User: Which surface of the CoA-binding protein from Neisseria dentiae does this antibody Fv cover?

Target: MHSQPVSLAPRHLIVIGASERPHSLGERVLTALLRTPFGGQITPVNLRHKTVGGMKAYANLNRVSDAADMALVLVPPAGYEAVLKACHKQNIPHAVLVQDW

Starting design: VH: DVQLQESGPSLVKPSQTLSLTCSVTGDFLKEGGVSWIRKFPGNRLEYMGYVTRNGGTRYNPSLKSRISITRDTSKNQYYLDLNSVTTEDTATYYCANQTAHYWGQGTLVTVSA VL: DIVLTQSPATLSVTPGNSVSLSCRASQSIDDDLHWYQQKSHESPRLLIKYASELQSGIPSRFSGSGSGTDFTLSINSVETEDFGMYFCQQDYDLPYTFGGGTKLEIK

Predicted structure:
Amino acid sequence: MHSQPVSLAPRHLIVIGASERPHSLGERVLTALLRTPFGGQITPVNLRHKTVGGMKAYANLNRVSDAADMALVLVPPAGYEAVLKACHKQNIPHAVLVQDW
Amino acid sequence: DVQLQESGPSLVKPSQTLSLTCSVTGDFLKEGGVSWIRKFPGNRLEYMGYVTRNGGTRYNPSLKSRISITRDTSKNQYYLDLNSVTTEDTATYYCANQTAHYWGQGTLVTVSA
Amino acid sequence: DIVLTQSPATLSVTPGNSVSLSCRASQSIDDDLHWYQQKSHESPRLLIKYASELQSGIPSRFSGSGSGTDFTLSINSVETEDFGMYFCQQDYDLPYTFGGGTKLEIK
Repeated sequence: MHSQPVSLAPRHLIVIGASERPHSLGERVLTALLRTPFGGQITPVNLRHKTVGGMKAYANLNRVSDAADMALVLVPPAGYEAVLKACHKQNIPHAVLVQDW
Repeated sequence: DVQLQESGPSLVKPSQTLSLTCSVTGDFLKEGGVSWIRKFPGNRLEYMGYVTRNGGTRYNPSLKSRISITRDTSKNQYYLDLNSVTTEDTATYYCANQTAHYWGQGTLVTVSA
Repeated sequence: DIVLTQSPATLSVTPGNSVSLSCRASQSIDDDLHWYQQKSHESPRLLIKYASELQSGIPSRFSGSGSGTDFTLSINSVETEDFGMYFCQQDYDLPYTFGGGTKLEIK
């Protein structure tokens, strides 16, 4: 039995607000994740597009059937409350709120 | 545009490991990663699994004990290993981008003593 | 596993006539149903994504419809280049699965 390494490499990462819009926060973060060799599952969530970054994207969290370790929240702050509520409903233990600089 | 091409042996003996390479050209980051699909004699298609560019994998549960899909992003190559093959693994093997929009030409692999 | 049942298994048609191919899923898969064409000695070619989204470069005589469990690929005025195998595929849940195919052949 191996203990799991602590937390810096999630097994399943949901990216809420993932995007292909050039230079958007969603595009930049998704691109960086795909270049990082951490080996976890990445699931994009996007209200409008069914494919993001060459991966199937879901319109909402309740359609994502596999348990997730972490969510990256890339939506504008006005959407944080709704997204965090959805994360709690889906039992996602960690949410990281990412702001554009 | 994206192009994919399979390479590897055309004949493999039972109980051995089938190993295939998918070589990819073009800007593949927006394509997520590579899927492997096989077509058996009789026109039955089976989705085998995928690997993303970051190394995440999802496999068909029926193959999970025997399959490994890996990649080397510095070479733009993606690999399929299928262990302990039998004659029932004889098929044409395709690689495709993760959403299966772009496909390689396919390579026939025969498993025979 | 989600089973996709395609019918008919074989469809003979004279060029110029229109046809419809059926794909039925064993459970609801929303619109996560895709259509491929495969001609002899060629790789599969994506025609339709998400039940109804015609792909770039695919002739407008192809169209798709349906959601849930019942899906249809339609070919208006079949041309000689359209003969071959047609497969539906779902990516709703793993394992992703294909239908058994419909062979479109010249009458």

Model: It covers two largely loop stretches, L33 to I42 and K50 to K56, along with R63 and D66, numbering each chain sequentially. Heavy-chain N54 nestles against target L34, F38 and I42, and heavy-chain R58 pairs with target D66. Acidic light-chain residues meet target K50, K56 and R63. All structures and outcomes here are computed, and none has been checked by experiment.

User: What does heavy-chain E31->S + heavy-chain R58->N do?

Model: This design ranks lower, so the start remains the incumbent, the best so far. In CDR-H2, neutral asparagine gives up the salt bridge to target D66, a likely cost. Heavy-chain position 31 only grazes the target either way, while heavy-chain N54 stops packing against target L34.

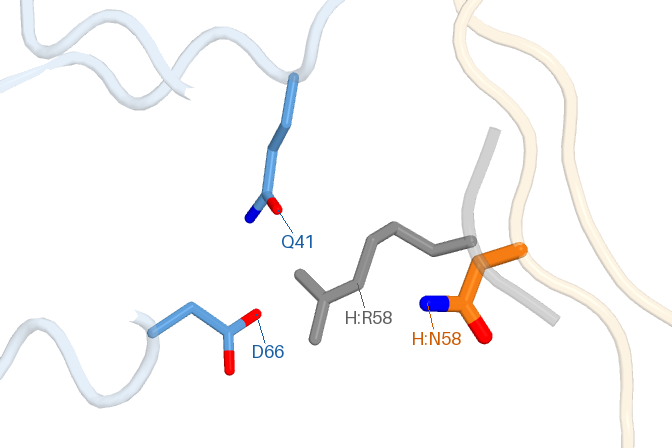
Heavy-chain R58->N, with the old side chain gray, the new one orange, and target Q41 and D66 blue. These views use one predicted model apiece and draw its polar contacts as dashes; the text counts only contacts that most of the models share.

User: And heavy-chain G32->Q + light-chain Y92->T?

Model: It is expected to be a much weaker binder, and cannot be placed reliably. The CDR-H1 glycine makes a backbone hydrogen bond with target G53, an approach that may leave little room for a side chain. The tyrosine only brushes target K56, but neither replacement is tested alone.

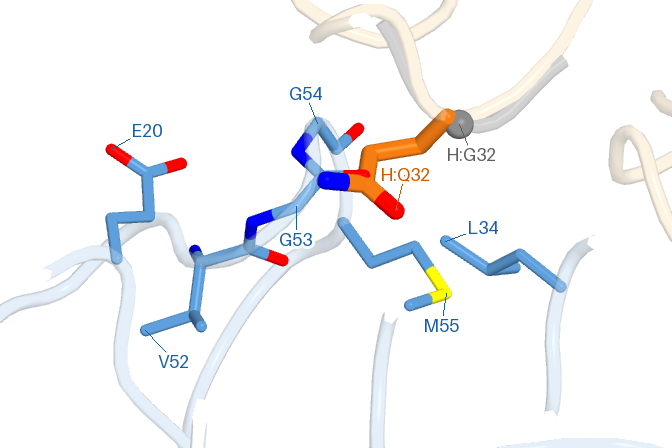
Heavy-chain G32->Q laid onto the incumbent's pose, near target G53, G54 and M55.

User: How about heavy-chain G55->R + light-chain Y92->E?

Model: That ranks far lower, with no trustworthy pose. The original residues make only glancing contact with target G39 and K56, respectively, so the contacts do not explain the drop.

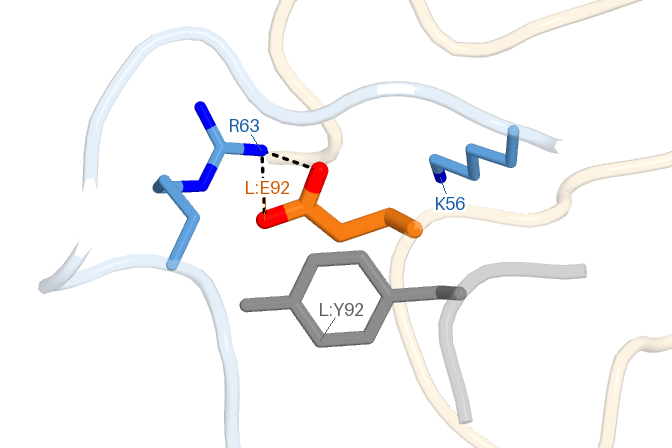
Light-chain Y92->E beside target K56 and R63.

User: What about heavy-chain E31->R + heavy-chain N54->R?

Model: A much weaker binder is expected, and its placement is uncertain. Heavy-chain E31 is peripheral, but N54 in CDR-H2 both packs and hydrogen-bonds to the backbone of target L34, G39 and G40. Arginine may be too long for that niche.

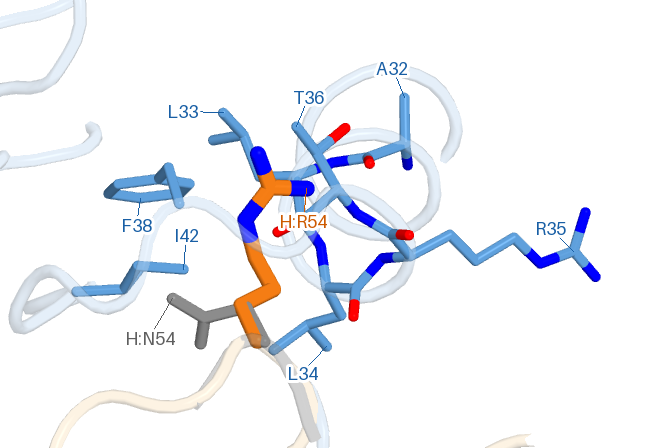
Heavy-chain N54->R laid onto the incumbent's pose, near target L34, F38 and I42.

User: What comes of light-chain D32->Y + light-chain Y50->L?

Model: The design ranks far lower and has no dependable pose. It removes the aspartate that pairs with target K56 and the tyrosine that lies against target K50 and hydrogen-bonds to its backbone. Losing partners for both lysines plausibly explains this.

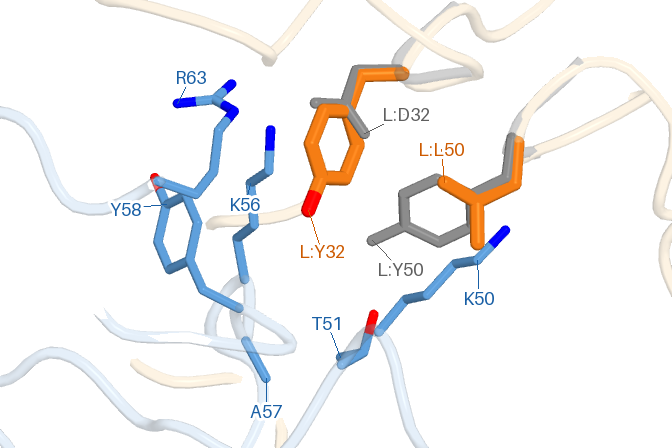
Light-chain D32->Y + light-chain Y50->L laid onto the incumbent's pose, near target K50, T51 and K56.

User: And heavy-chain T99->V + heavy-chain A100->L?

Model: This ranks higher and becomes the incumbent, carrying both replacements forward. In CDR-H3, threonine only skims target T51, G54 and M55, whereas valine packs against T51 and M55. Trading a hydroxyl for a methyl probably suits that patch, though the accompanying leucine, which like alanine makes no lasting contact, could contribute indirectly. Heavy-chain N54 also gains a backbone hydrogen bond with target F38, while light-chain D30 loses its salt bridge to target R63.

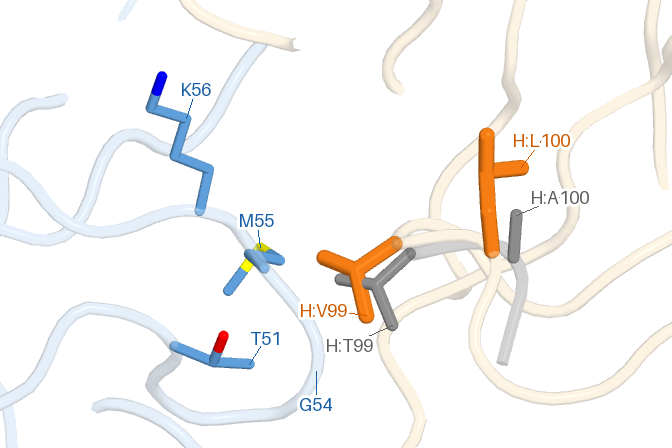
Heavy-chain T99->V + heavy-chain A100->L beside target T51, G54 and M55.

User: How does heavy-chain N54->M + light-chain D91->E fare?

Model: It is expected to be a weaker binder than the new incumbent. Methionine still packs against target L34, F38 and I42, but keeps only the hydrogen bond to G39. Glutamate preserves the charge in CDR-L3 yet loses the salt bridge to target K56, suggesting that reach matters. New packing by heavy-chain F28 comes with other contacts lost elsewhere.

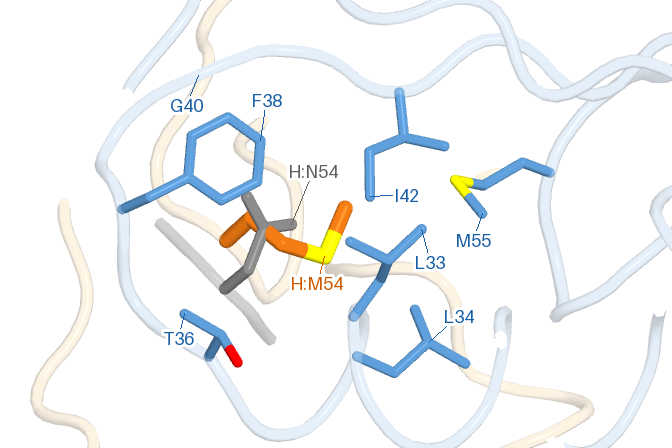
Heavy-chain N54->M among target L34, F38 and I42.

User: What about heavy-chain T52->L + heavy-chain G56->T?

Model: It ranks far lower. Both positions go from faint to definite contact: leucine packs against target M55, and threonine hydrogen-bonds to the backbone of target G39 and G40. However, heavy-chain N54 between them loses its hold on target F38 and I42, so the added bulk may displace a more valuable residue.

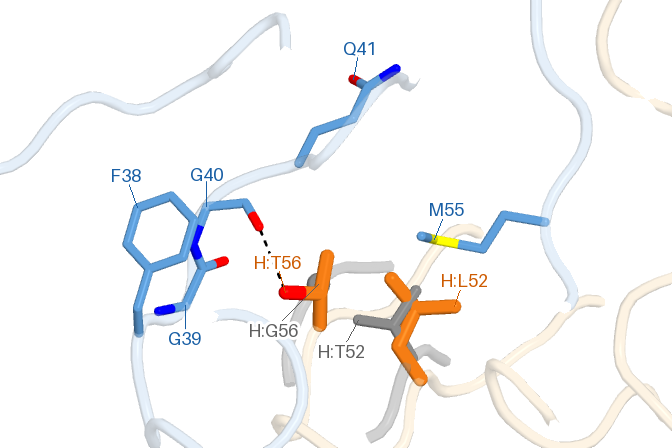
Heavy-chain T52->L + heavy-chain G56->T beside target G39, G40 and M55.

User: And heavy-chain N54->D + light-chain D32->Y?

Model: A much weaker binder is expected, with no reliable placement. Aspartate would put a charge among hydrophobic side chains and backbone carbonyls, while tyrosine forfeits the incumbent's salt bridges from that position to target K56 and R63. Either could be responsible.

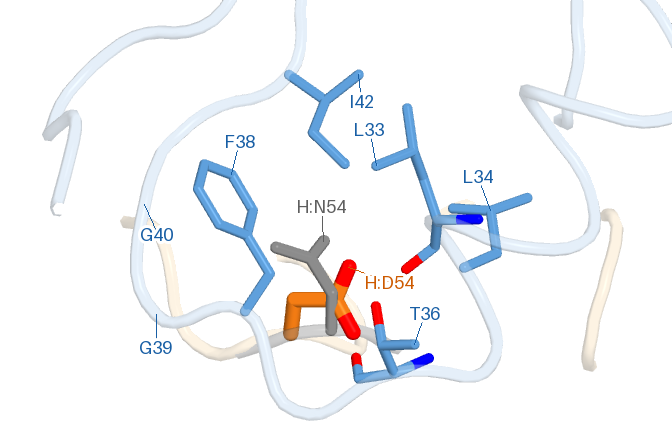
Heavy-chain N54->D among target L34, F38, G39 and I42.

User: What does heavy-chain G32->R + light-chain D31->Y give?

Model: This design ranks far lower, and its pose is unresolved. Arginine may crowd the glycine's backbone contact with target G53, consistent with the glutamine design. Tyrosine also removes a salt bridge to target K50, so the causes cannot be separated.

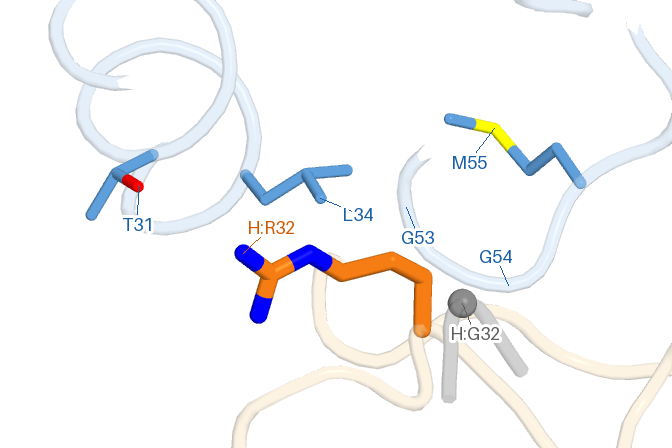
Heavy-chain G32->R near target L34, G53 and G54.

User: How about heavy-chain R58->K + light-chain D93->S?

Model: It is expected to be a stronger binder, and both replacements join the incumbent. Lysine keeps the salt bridge to target D66 while dropping arginine's packing against target Q41. The aspartate only grazes target R63, and serine has no persistent contact. These changes do not explain the gain.

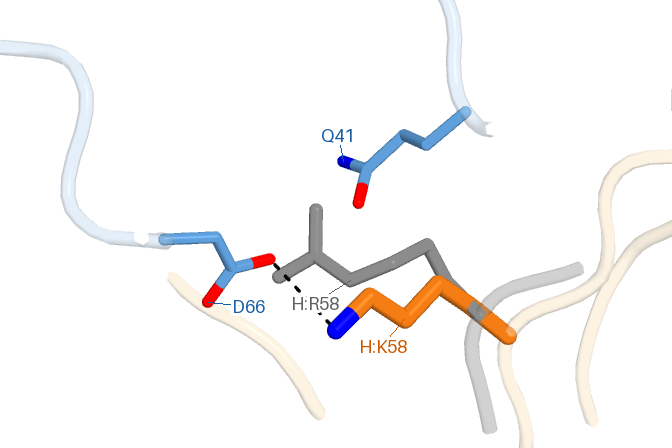
Heavy-chain R58->K beside target Q41 and D66.

User: And heavy-chain K58->R + heavy-chain Q98->R?

Model: That ranks far lower. The restored arginine contacts target Q41 and D66 as it does in the previous incumbent, so suspicion falls more on heavy-chain R98. It presses against target G54 and M55, which glutamine only brushes, and heavy-chain G32 loses its hydrogen bond to target G53. Bulk or charge there may disturb the fit.

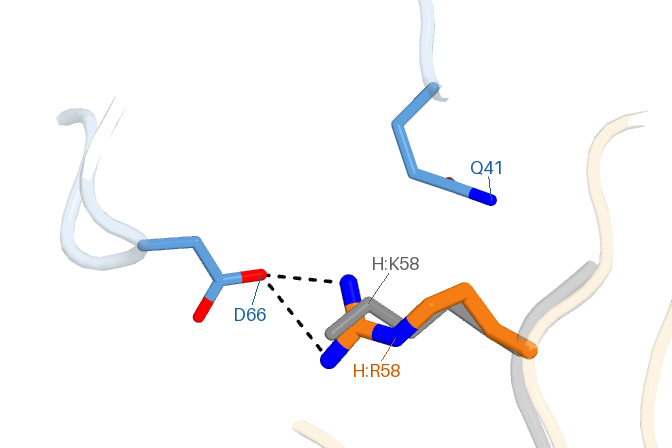
Heavy-chain K58->R beside target Q41 and D66.

User: What happens with heavy-chain E31->V + light-chain D32->E?

Model: It ranks about level, and the incumbent stays. Glutamate retains the salt bridges to target K56 and R63, suggesting that either acid serves here. Heavy-chain position 31 remains marginal. Heavy-chain F28 gains packing against target T31, L34 and R35, perhaps offsetting backbone hydrogen bonds lost by heavy-chain K30, G32 and N54.

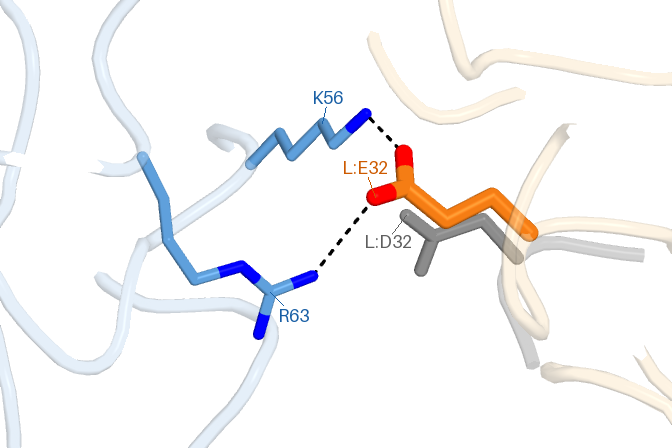
Light-chain D32->E beside target K56 and R63.

User: What about heavy-chain K58->I + light-chain D30->A?

Model: This is expected to be a weaker binder. Isoleucine rests against target Q41 but cannot pair with target D66, echoing the asparagine design. Light-chain position 30 only skims target R63 before and after, so the missing salt bridge seems the likelier cause, although light-chain D91 also loses its backbone hydrogen bond to target K56.

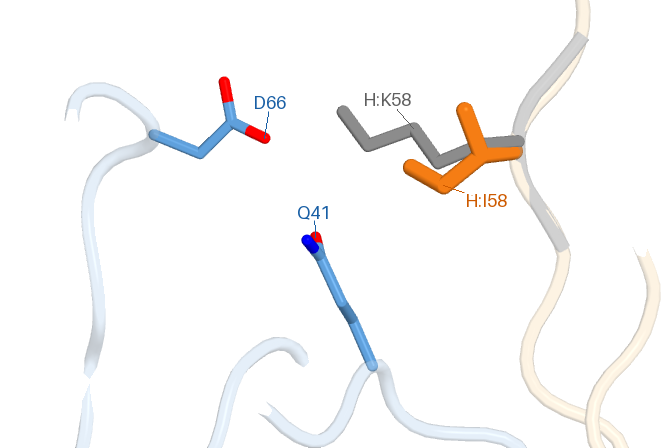
Heavy-chain K58->I beside target Q41 and D66.

User: And heavy-chain N54->M + light-chain E53->Y?

Model: It ranks far lower, without a credible pose. Methionine may again upset the hydrogen bonding around target L34, G39 and G40. Light-chain E53 pairs with target K50 at the start but has no stable contact in the incumbent, so the contacts leave the size of the drop unexplained.

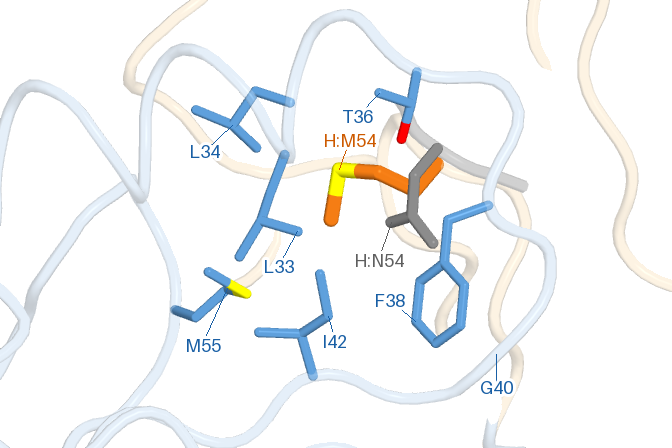
Heavy-chain N54->M among target L34, F38, G40 and I42.

User: Which design is best overall?

Model: The one with heavy-chain R58->K + heavy-chain T99->V + heavy-chain A100->L + light-chain D93->S. It ranks far higher than the start, and its interface is predicted with moderate confidence.

Final design: VH: DVQLQESGPSLVKPSQTLSLTCSVTGDFLKEGGVSWIRKFPGNRLEYMGYVTRNGGTKYNPSLKSRISITRDTSKNQYYLDLNSVTTEDTATYYCANQVLHYWGQGTLVTVSA VL: DIVLTQSPATLSVTPGNSVSLSCRASQSIDDDLHWYQQKSHESPRLLIKYASELQSGIPSRFSGSGSGTDFTLSINSVETEDFGMYFCQQDYSLPYTFGGGTKLEIK

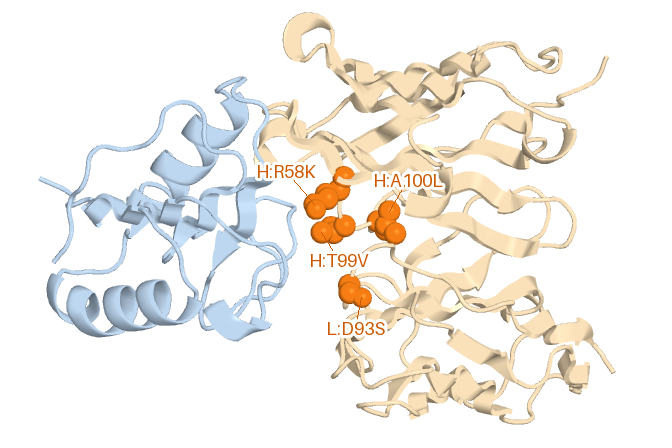
The final complex, with the target pale blue, the binder pale orange, and side chains that differ from the start as orange spheres.

User: What does this target want from a binder?

Model: Because the replacements come in pairs, preferences at single positions are inferences. On the heavy chain, the predictions favor asparagine at 54 against target L34, F38 and I42, and glycine at 32 beside target G53. They also favor a positive charge at heavy-chain 58, lysine in the best design, for target D66, and a compact hydrophobic residue at heavy-chain 99 for target T51 and M55.

On the light chain, they favor acids at 31, 32 and 91 facing target K50, K56 and R63, with tyrosine at 50 alongside target K50. Light-chain 32 appears to accept either acid, while 91 seems better as aspartate.

The predictions argue against removing those charge pairs, replacing heavy-chain N54, or adding bulk at heavy-chain 32, 52, 55, 56 or 98, even where a larger side chain makes new contacts.